User: The target's only tryptophan sits in a short loop between helices. What does an antibody need in order to fit this protein, an FtsK gamma domain-containing protein from the Bacillus cereus group?

Target: MGDEFNDVRKINEDMNRLYKFAKQEVIEQQVASVSFLQRKFWIGYIMAYEMMGKIKRTIEETLSEMVQ

Starting antibody Fv: VH: QVQLQQSGAELVKPGASVKISCKASGYTFTDYDMNWVKQRPGKGLEWIGQIHPKDGETNYNGKFKGKATLTADKSSSTAYMQFSSLTSEDSAVYFCARTSYYGFLPLDYWGQGTTLTVSS VL: DIQMTQTTSSLSASLGDRVSISCRASQDILSKLNWYQQKPDGTVKLLIHYTYILQSGVPSRFSGSGFGTDYSLTITNLEQEDIATYFCQQMYFTPLTFGAGTKLEIK

Modelled complex:
Amino acid sequence: MGDEFNDVRKINEDMNRLYKFAKQEVIEQQVASVSFLQRKFWIGYIMAYEMMGKIKRTIEETLSEMVQ
Amino acid sequence: QVQLQQSGAELVKPGASVKISCKASGYTFTDYDMNWVKQRPGKGLEWIGQIHPKDGETNYNGKFKGKATLTADKSSSTAYMQFSSLTSEDSAVYFCARTSYYGFLPLDYWGQGTTLTVSS
Amino acid sequence: DIQMTQTTSSLSASLGDRVSISCRASQDILSKLNWYQQKPDGTVKLLIHYTYILQSGVPSRFSGSGFGTDYSLTITNLEQEDIATYFCQQMYFTPLTFGAGTKLEIK
């Protein structure tokens, strides 16, 4: 019973850390494509699409802050 | 039942080219990426690359870029790997292996392997 | 490239034993770790993916554990059919890389 909740928690923690590394790779390579994330990090389309959307929003917020 | 049937063993001379096939059955060929893996005795397993059969897009291990060429024929549900300029270092067993469509994308089904011997 | 290290190249055990096979990644691979079994006839099958998840049809005496860089495969109640070489493989970052394998023999 407790192991099932721990497994879900571990998966969520791994995905949050993956987001950090994926964002860094997108910025460094200057590539904003879903297929890039899928092939580089071996993730499915839905996960890559959602992750790219989050990355783009974070970049847009950073640029908006700088123009202030 | 998913099956990956590879072509038979090859004995070739250095400098030659070879093309190894992997025929898929029991699933929709164009929905899954196909990988190729090299196994030499005592050297473990090396990933060569993958191909997406629907559009032919490839992703290569840099060590094999320029050495291996991956193609796929949708009409025969067959993936191919071609080597050129063979040397004794290319003697190995070569596997095709399918990437799972769901979840965490493991190599869920493997072909039986094709032995390639490059001999003078 | 991410290096996968299986420090034990071979081990011997008795029927009914419990064994564990270790695998270390050169960096955090976020639990994106698979285990494959290669039988003596050369056939390969997936046992476990994402560190913990048993592939359909794999006996429950196989289990996986680990986090970060350190992973293991555990086999309980060893059977004759478990004679094989076991490979770990990271599926976190391109290129995919494998451990060198651990050959299991039954005394």

Reply: We can follow that through mutations, each made on the best design so far. Every structure here is predicted, and every verdict on binding is computed from those structures rather than measured. H: and L: mark the antibody's heavy and light chains, target residues have no prefix, and numbering runs sequentially along each chain.

User: Round 1 is H:E57I/L:D28E/L:F93N, in CDR-H2, CDR-L1 and CDR-L3. What do the original residues touch?

Reply: That is unknown, because the starting antibody cannot be placed reliably on the target. Computed binding goes down with these mutations. The placement stays uncertain, and none of the three can be singled out as the cause.

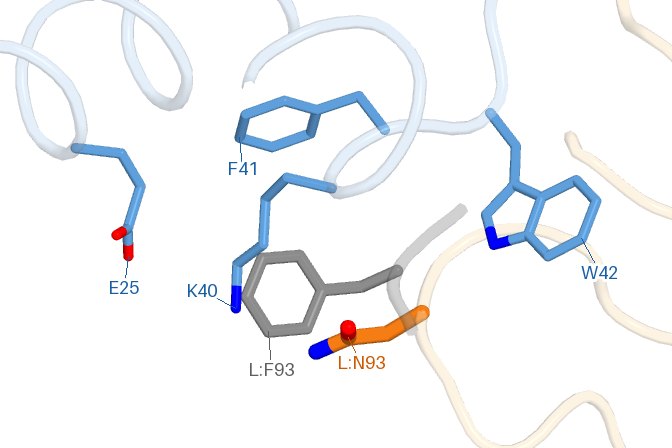
L:F93N near E25, K40, F41 and W42, with the old side chain gray, the new one orange and target residues blue. These views use one predicted model apiece and draw its polar contacts as dashes; some don't hold up in repeat predictions, and the text doesn't count them.

User: What about L:F93I alone in round 2?

Reply: It is predicted to be tolerated, with no real gain. Isoleucine keeps the position hydrophobic, but there is still no dependable pose, and the starting design stays.

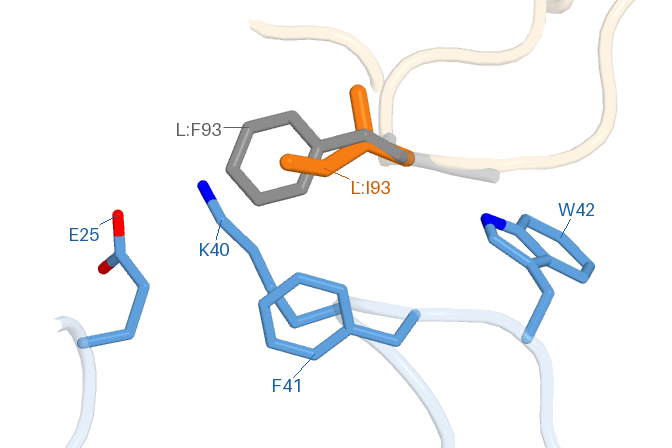
L:F93I with target residues E25, K40, F41 and W42.

User: Round 3 takes a charge out of CDR-L1 with L:K32V. What happens?

Reply: The predicted effect is negative. Neither residue has trustworthy contacts, so it is only a guess that the lysine's length or charge matters.

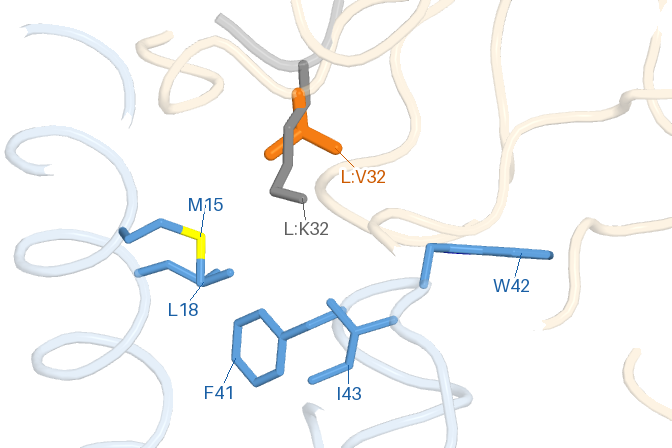
L:K32V beside M15, L18, F41, W42 and I43.

User: And L:L96Y, in CDR-L3, for round 4?

Reply: Computed binding drops. Tyrosine is bulkier and more polar than leucine, but without a settled pose no contact explains the result.

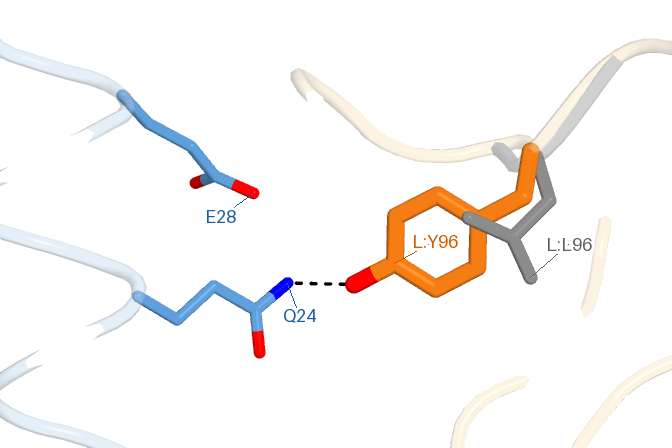
L:L96Y near Q24 and E28, with the old binder laid onto the new pose.

User: Round 5 tries L:F93D. How does an acid fare there?

Reply: It is predicted to be damaging. The structure remains uncertain, though the contrast with isoleucine suggests that this position prefers a hydrophobic side chain.

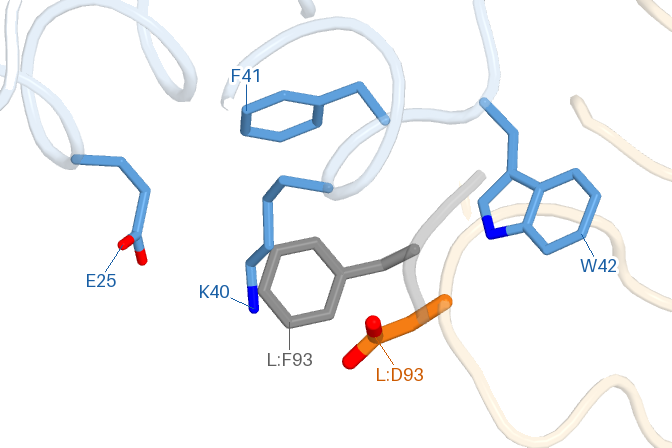
L:F93D shown with E25, K40, F41 and W42.

User: Round 6 adds a charge to CDR-L1 with L:L30K. What does that do?

Reply: The predicted effect is negative, again with no reliable placement. Losing the leucine's hydrophobic bulk may be the cost. The starting design remains the best design so far.

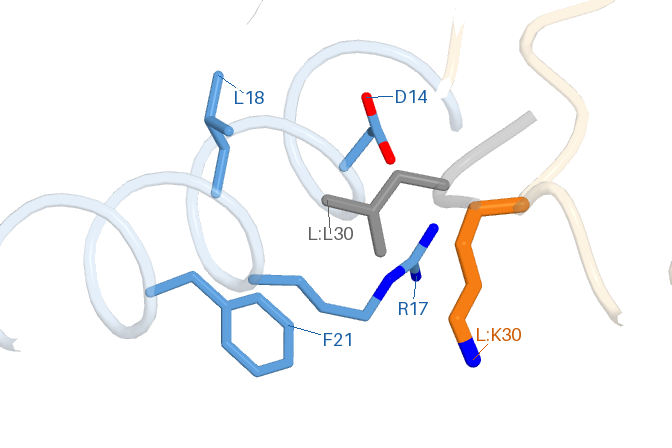
L:L30K alongside D14, R17, L18 and F21.

User: Round 7 combines H:L105S/L:L30I/L:K32R, one mutation in CDR-H3 and two in CDR-L1. What is the result?

Reply: Computed binding goes up, and all three are carried forward. A credible pose now appears. L:I30 lies against D14, R17 and F21 on a target helix, L:R32 hydrogen-bonds to the backbone of F41 and W42, and H:S105 only grazes W42. Arginine's guanidinium group is well suited to donating hydrogen bonds to backbone carbonyls, which may anchor the loop. Since the mutations arrive together, the credit belongs to the set.

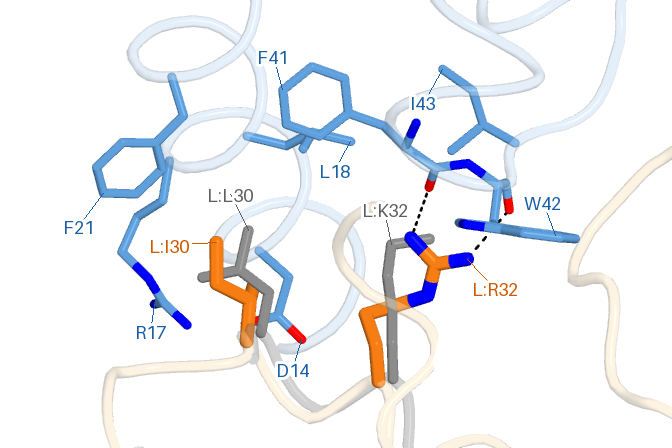
L:L30I/L:K32R with D14, R17, L18, F21, F41, W42 and I43.

User: Round 8 is L:R32F, replacing the arginine that holds the F41 and W42 backbone. Does an aromatic ring suit that spot?

Reply: The swap is predicted to be damaging, and the pose becomes unreliable. A phenylalanine side chain cannot donate hydrogen bonds, and having aromatic neighbors apparently does not compensate.

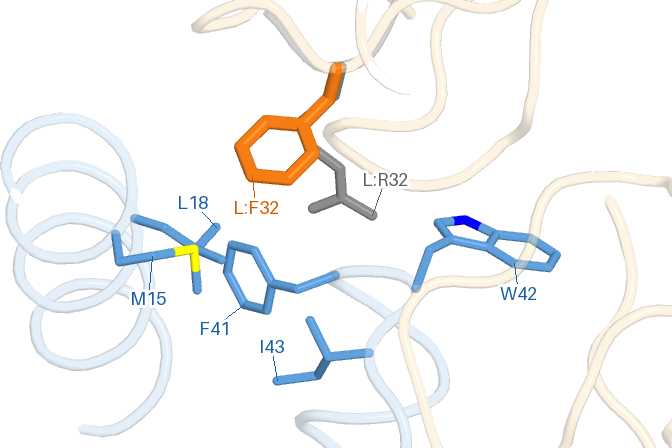
L:R32F next to M15, L18, F41, W42 and I43.

User: In round 9, L:R32Y replaces the same arginine with a ring that has a hydroxyl. What then?

Reply: Computed binding falls sharply, with no dependable pose. A lone hydroxyl on a rigid ring seems a poor substitute for arginine's flexible reach and positive charge. L:R32 stays.

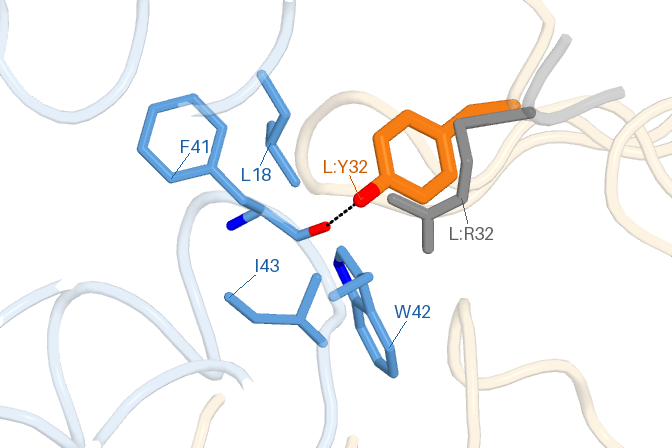
L:R32Y next to L18, F41, W42 and I43.

User: L:L96 rests against W42. What does L:L96R do in round 10?

Reply: The predicted effect is strongly negative, and the antibody loses its defined placement. Arginine probably brings too much length and charge to a close hydrophobic contact. The earlier tyrosine result also fits a position with little spare room.

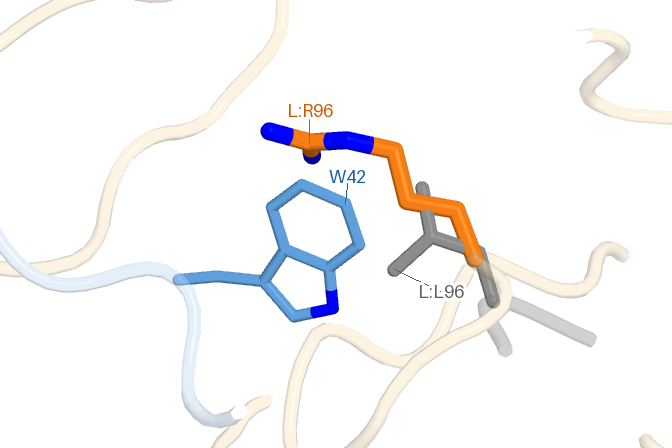
L:L96R and the target's W42.

User: Round 11 is L:S31R in CDR-L1, where the serine hydrogen-bonds to K10. How does it go?

Reply: It is predicted to be advantageous and joins the best design so far. L:R31 lies along K10 and D14 and forms a salt bridge with D14. The longer, charged side chain likely gains by pairing with this acidic spot on the helix, even though the serine's hydrogen bond is gone and L:I30 loses contact with F21.

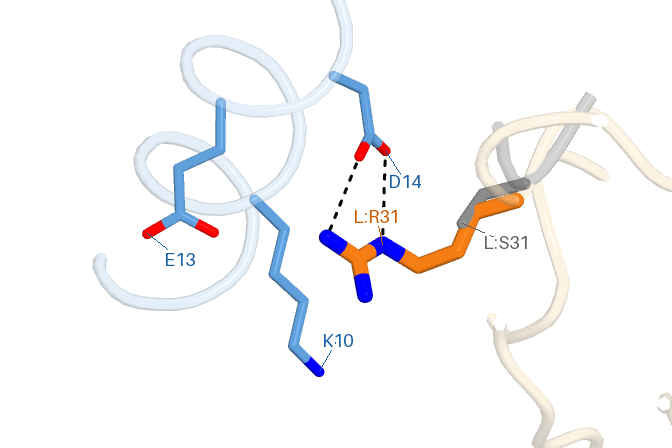
L:S31R with K10, E13 and D14.

User: Round 12 is L:R32M/L:Y50V/L:T94Q. What are those residues doing beforehand?

Reply: L:R32 holds the loop backbone. L:Y50, in CDR-L2, touches I11 and hydrogen-bonds to D14. L:T94, in CDR-L3, nestles against K40 and hydrogen-bonds to W42 and to the backbone of R39 and K40.

Replacing them is predicted to be severely damaging, and no reliable pose survives. Methionine and valine lack the polar groups of the residues they replace, and glutamine may be too long for the threonine's niche. Their separate effects cannot be untangled.

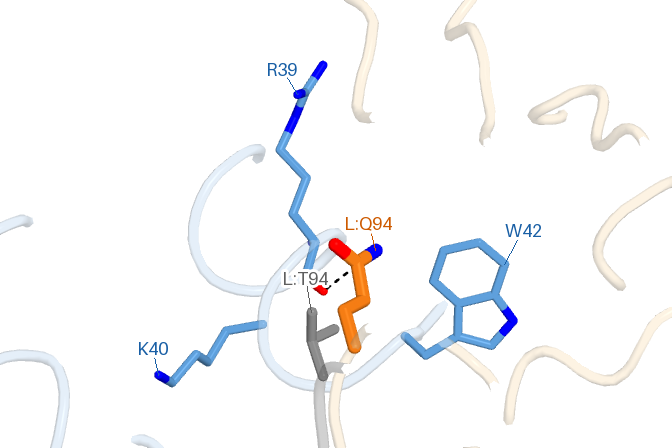
L:T94Q among R39, K40 and W42.

User: Round 13 returns to L:F93I, now with the phenylalanine contacting E25, K40 and F41. What is the verdict in this setting?

Reply: Computed binding rises, so the mutation is kept. L:I93 still touches K40 and F41 but no longer E25, and H:Y102 in CDR-H3 gains a backbone-to-backbone hydrogen bond with Y45. The smaller hydrophobic side chain may let the antibody settle more snugly. The same mutation makes no real difference in round 2, so its value seems to depend on the rest of the interface.

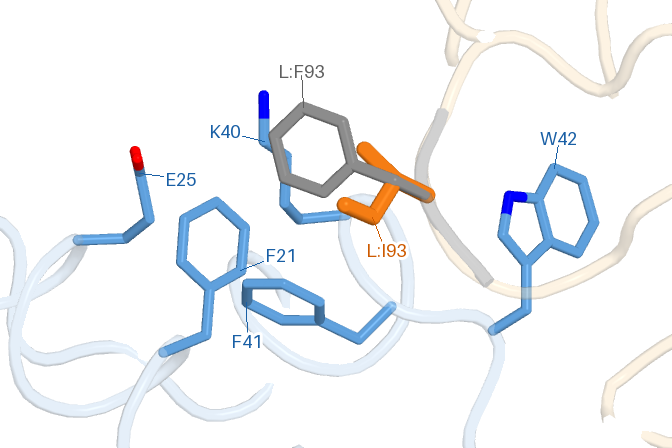
L:F93I with F21, E25, K40, F41 and W42.

User: Round 14 is H:N59E/H:G103S/L:I30Y. What is there to begin with, and what follows?

Reply: H:N59, in CDR-H2, leans on R39 and hydrogen-bonds to its backbone. H:G103, in CDR-H3, just brushes G44, while L:I30 sits against D14, R17 and L18.

The predicted effect is a large loss, and the pose is no longer credible. Glutamate lacks asparagine's side-chain hydrogen-bond donor, and the other two mutations add bulk near the target. Any of these could be responsible.

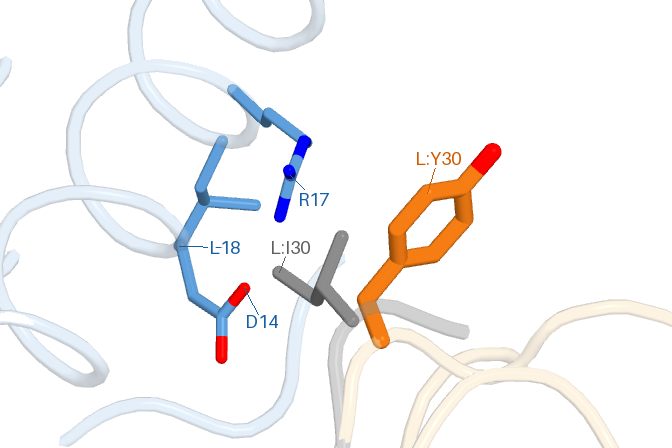
L:I30Y beside D14, R17 and L18.

User: Round 15 tries H:G103D/L:I93P/L:T94N, changing the glycine near G44, the isoleucine against K40 and F41, and the hydrogen-bonding threonine. What comes of it?

Reply: Computed binding goes down steeply, leaving no trustworthy contacts. Proline could reshape CDR-L3 just where its backbone pairs with K40, asparagine could disturb the threonine's bonds, and aspartate could crowd G44. This round does not distinguish among them.

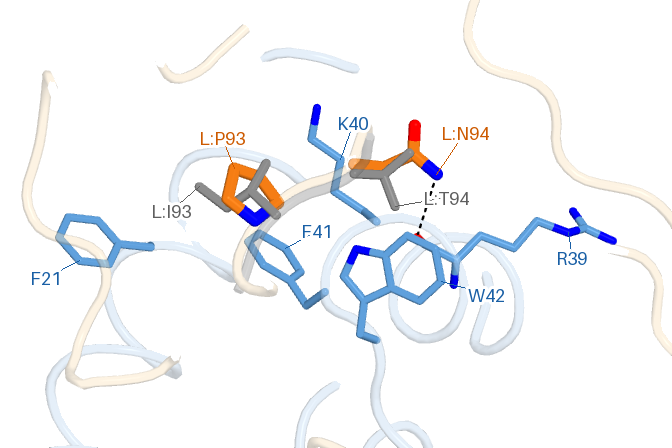
L:I93P/L:T94N with F21, R39, K40, F41 and W42.

User: Round 16 shortens the leucine against W42 with L:L96V. Does that matter?

Reply: It is predicted to be tolerated, with binding about unchanged. Valine still contacts W42, suggesting that a modest aliphatic side chain is enough. The best design so far keeps its leucine.

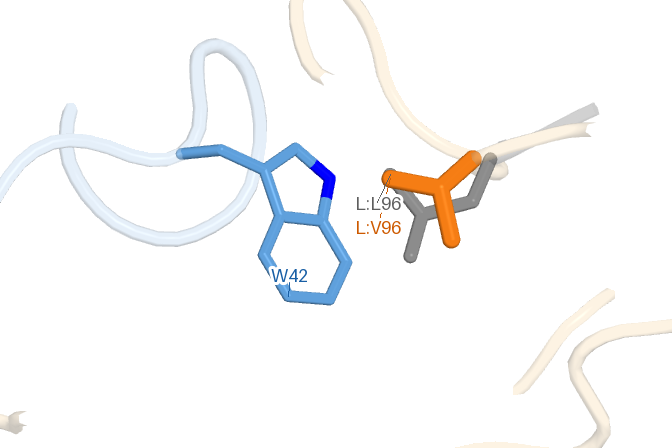
L:L96V and the target's W42.

User: Which design is best overall?

Reply: The one from round 13, carrying H:L105S/L:L30I/L:S31R/L:K32R/L:F93I. Its predicted binding is far better than the start's, although the modelled interface is only moderately certain.

Final design: VH: QVQLQQSGAELVKPGASVKISCKASGYTFTDYDMNWVKQRPGKGLEWIGQIHPKDGETNYNGKFKGKATLTADKSSSTAYMQFSSLTSEDSAVYFCARTSYYGFSPLDYWGQGTTLTVSS VL: DIQMTQTTSSLSASLGDRVSISCRASQDIIRRLNWYQQKPDGTVKLLIHYTYILQSGVPSRFSGSGFGTDYSLTITNLEQEDIATYFCQQMYITPLTFGAGTKLEIK

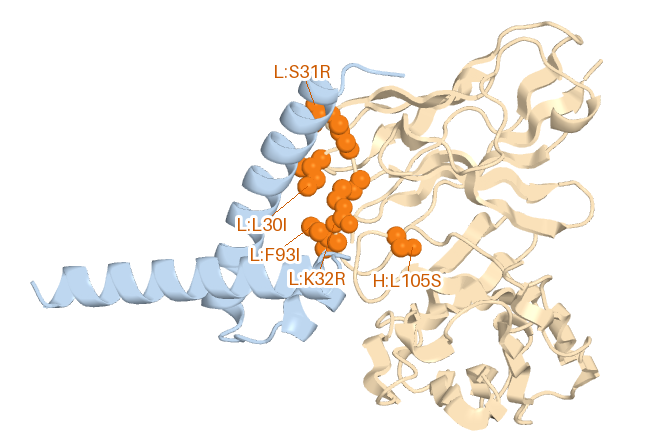
The whole final complex, with the target pale blue, the binder pale orange and side chains that differ from the start as orange spheres.

User: So what does this target want from a binder?

Reply: The predictions favor surrounding W42 with hydrophobic side chains while hydrogen-bonding to the nearby backbone. L:M91, L:L96, H:Q50 and the framework residue H:W47 all contact the tryptophan. Arginine at L:32 and threonine at L:94 supply hydrogen bonds, though the threonine is only ever changed alongside other residues. Leucine or valine suits L:96, and isoleucine suits L:93.

Along the helix from D7 to L18, the predictions favor mixed chemistry. L:I30, L:Y50, L:Y52 and L:Y92 provide packing, and L:D28 pairs with R17. L:R31 forms salt bridges with both E13 and D14 in the final model, despite lying near the like charge of R17.

On the heavy chain, H:D33 and H:E57 pair with R39, H:Q50 and H:N59 hydrogen-bond to it, and H:Y101 and H:Y102 meet Y45 through packing and backbone bonds. None of these is tested alone.

The predictions argue against aromatics or valine at L:32, arginine or tyrosine at L:96, aspartate at L:93 and lysine at L:30. The valine, tyrosine at L:96, aspartate and lysine results come from designs without a reliable pose, so the firmest advice is to keep arginine at L:32 and a compact, uncharged side chain at L:96.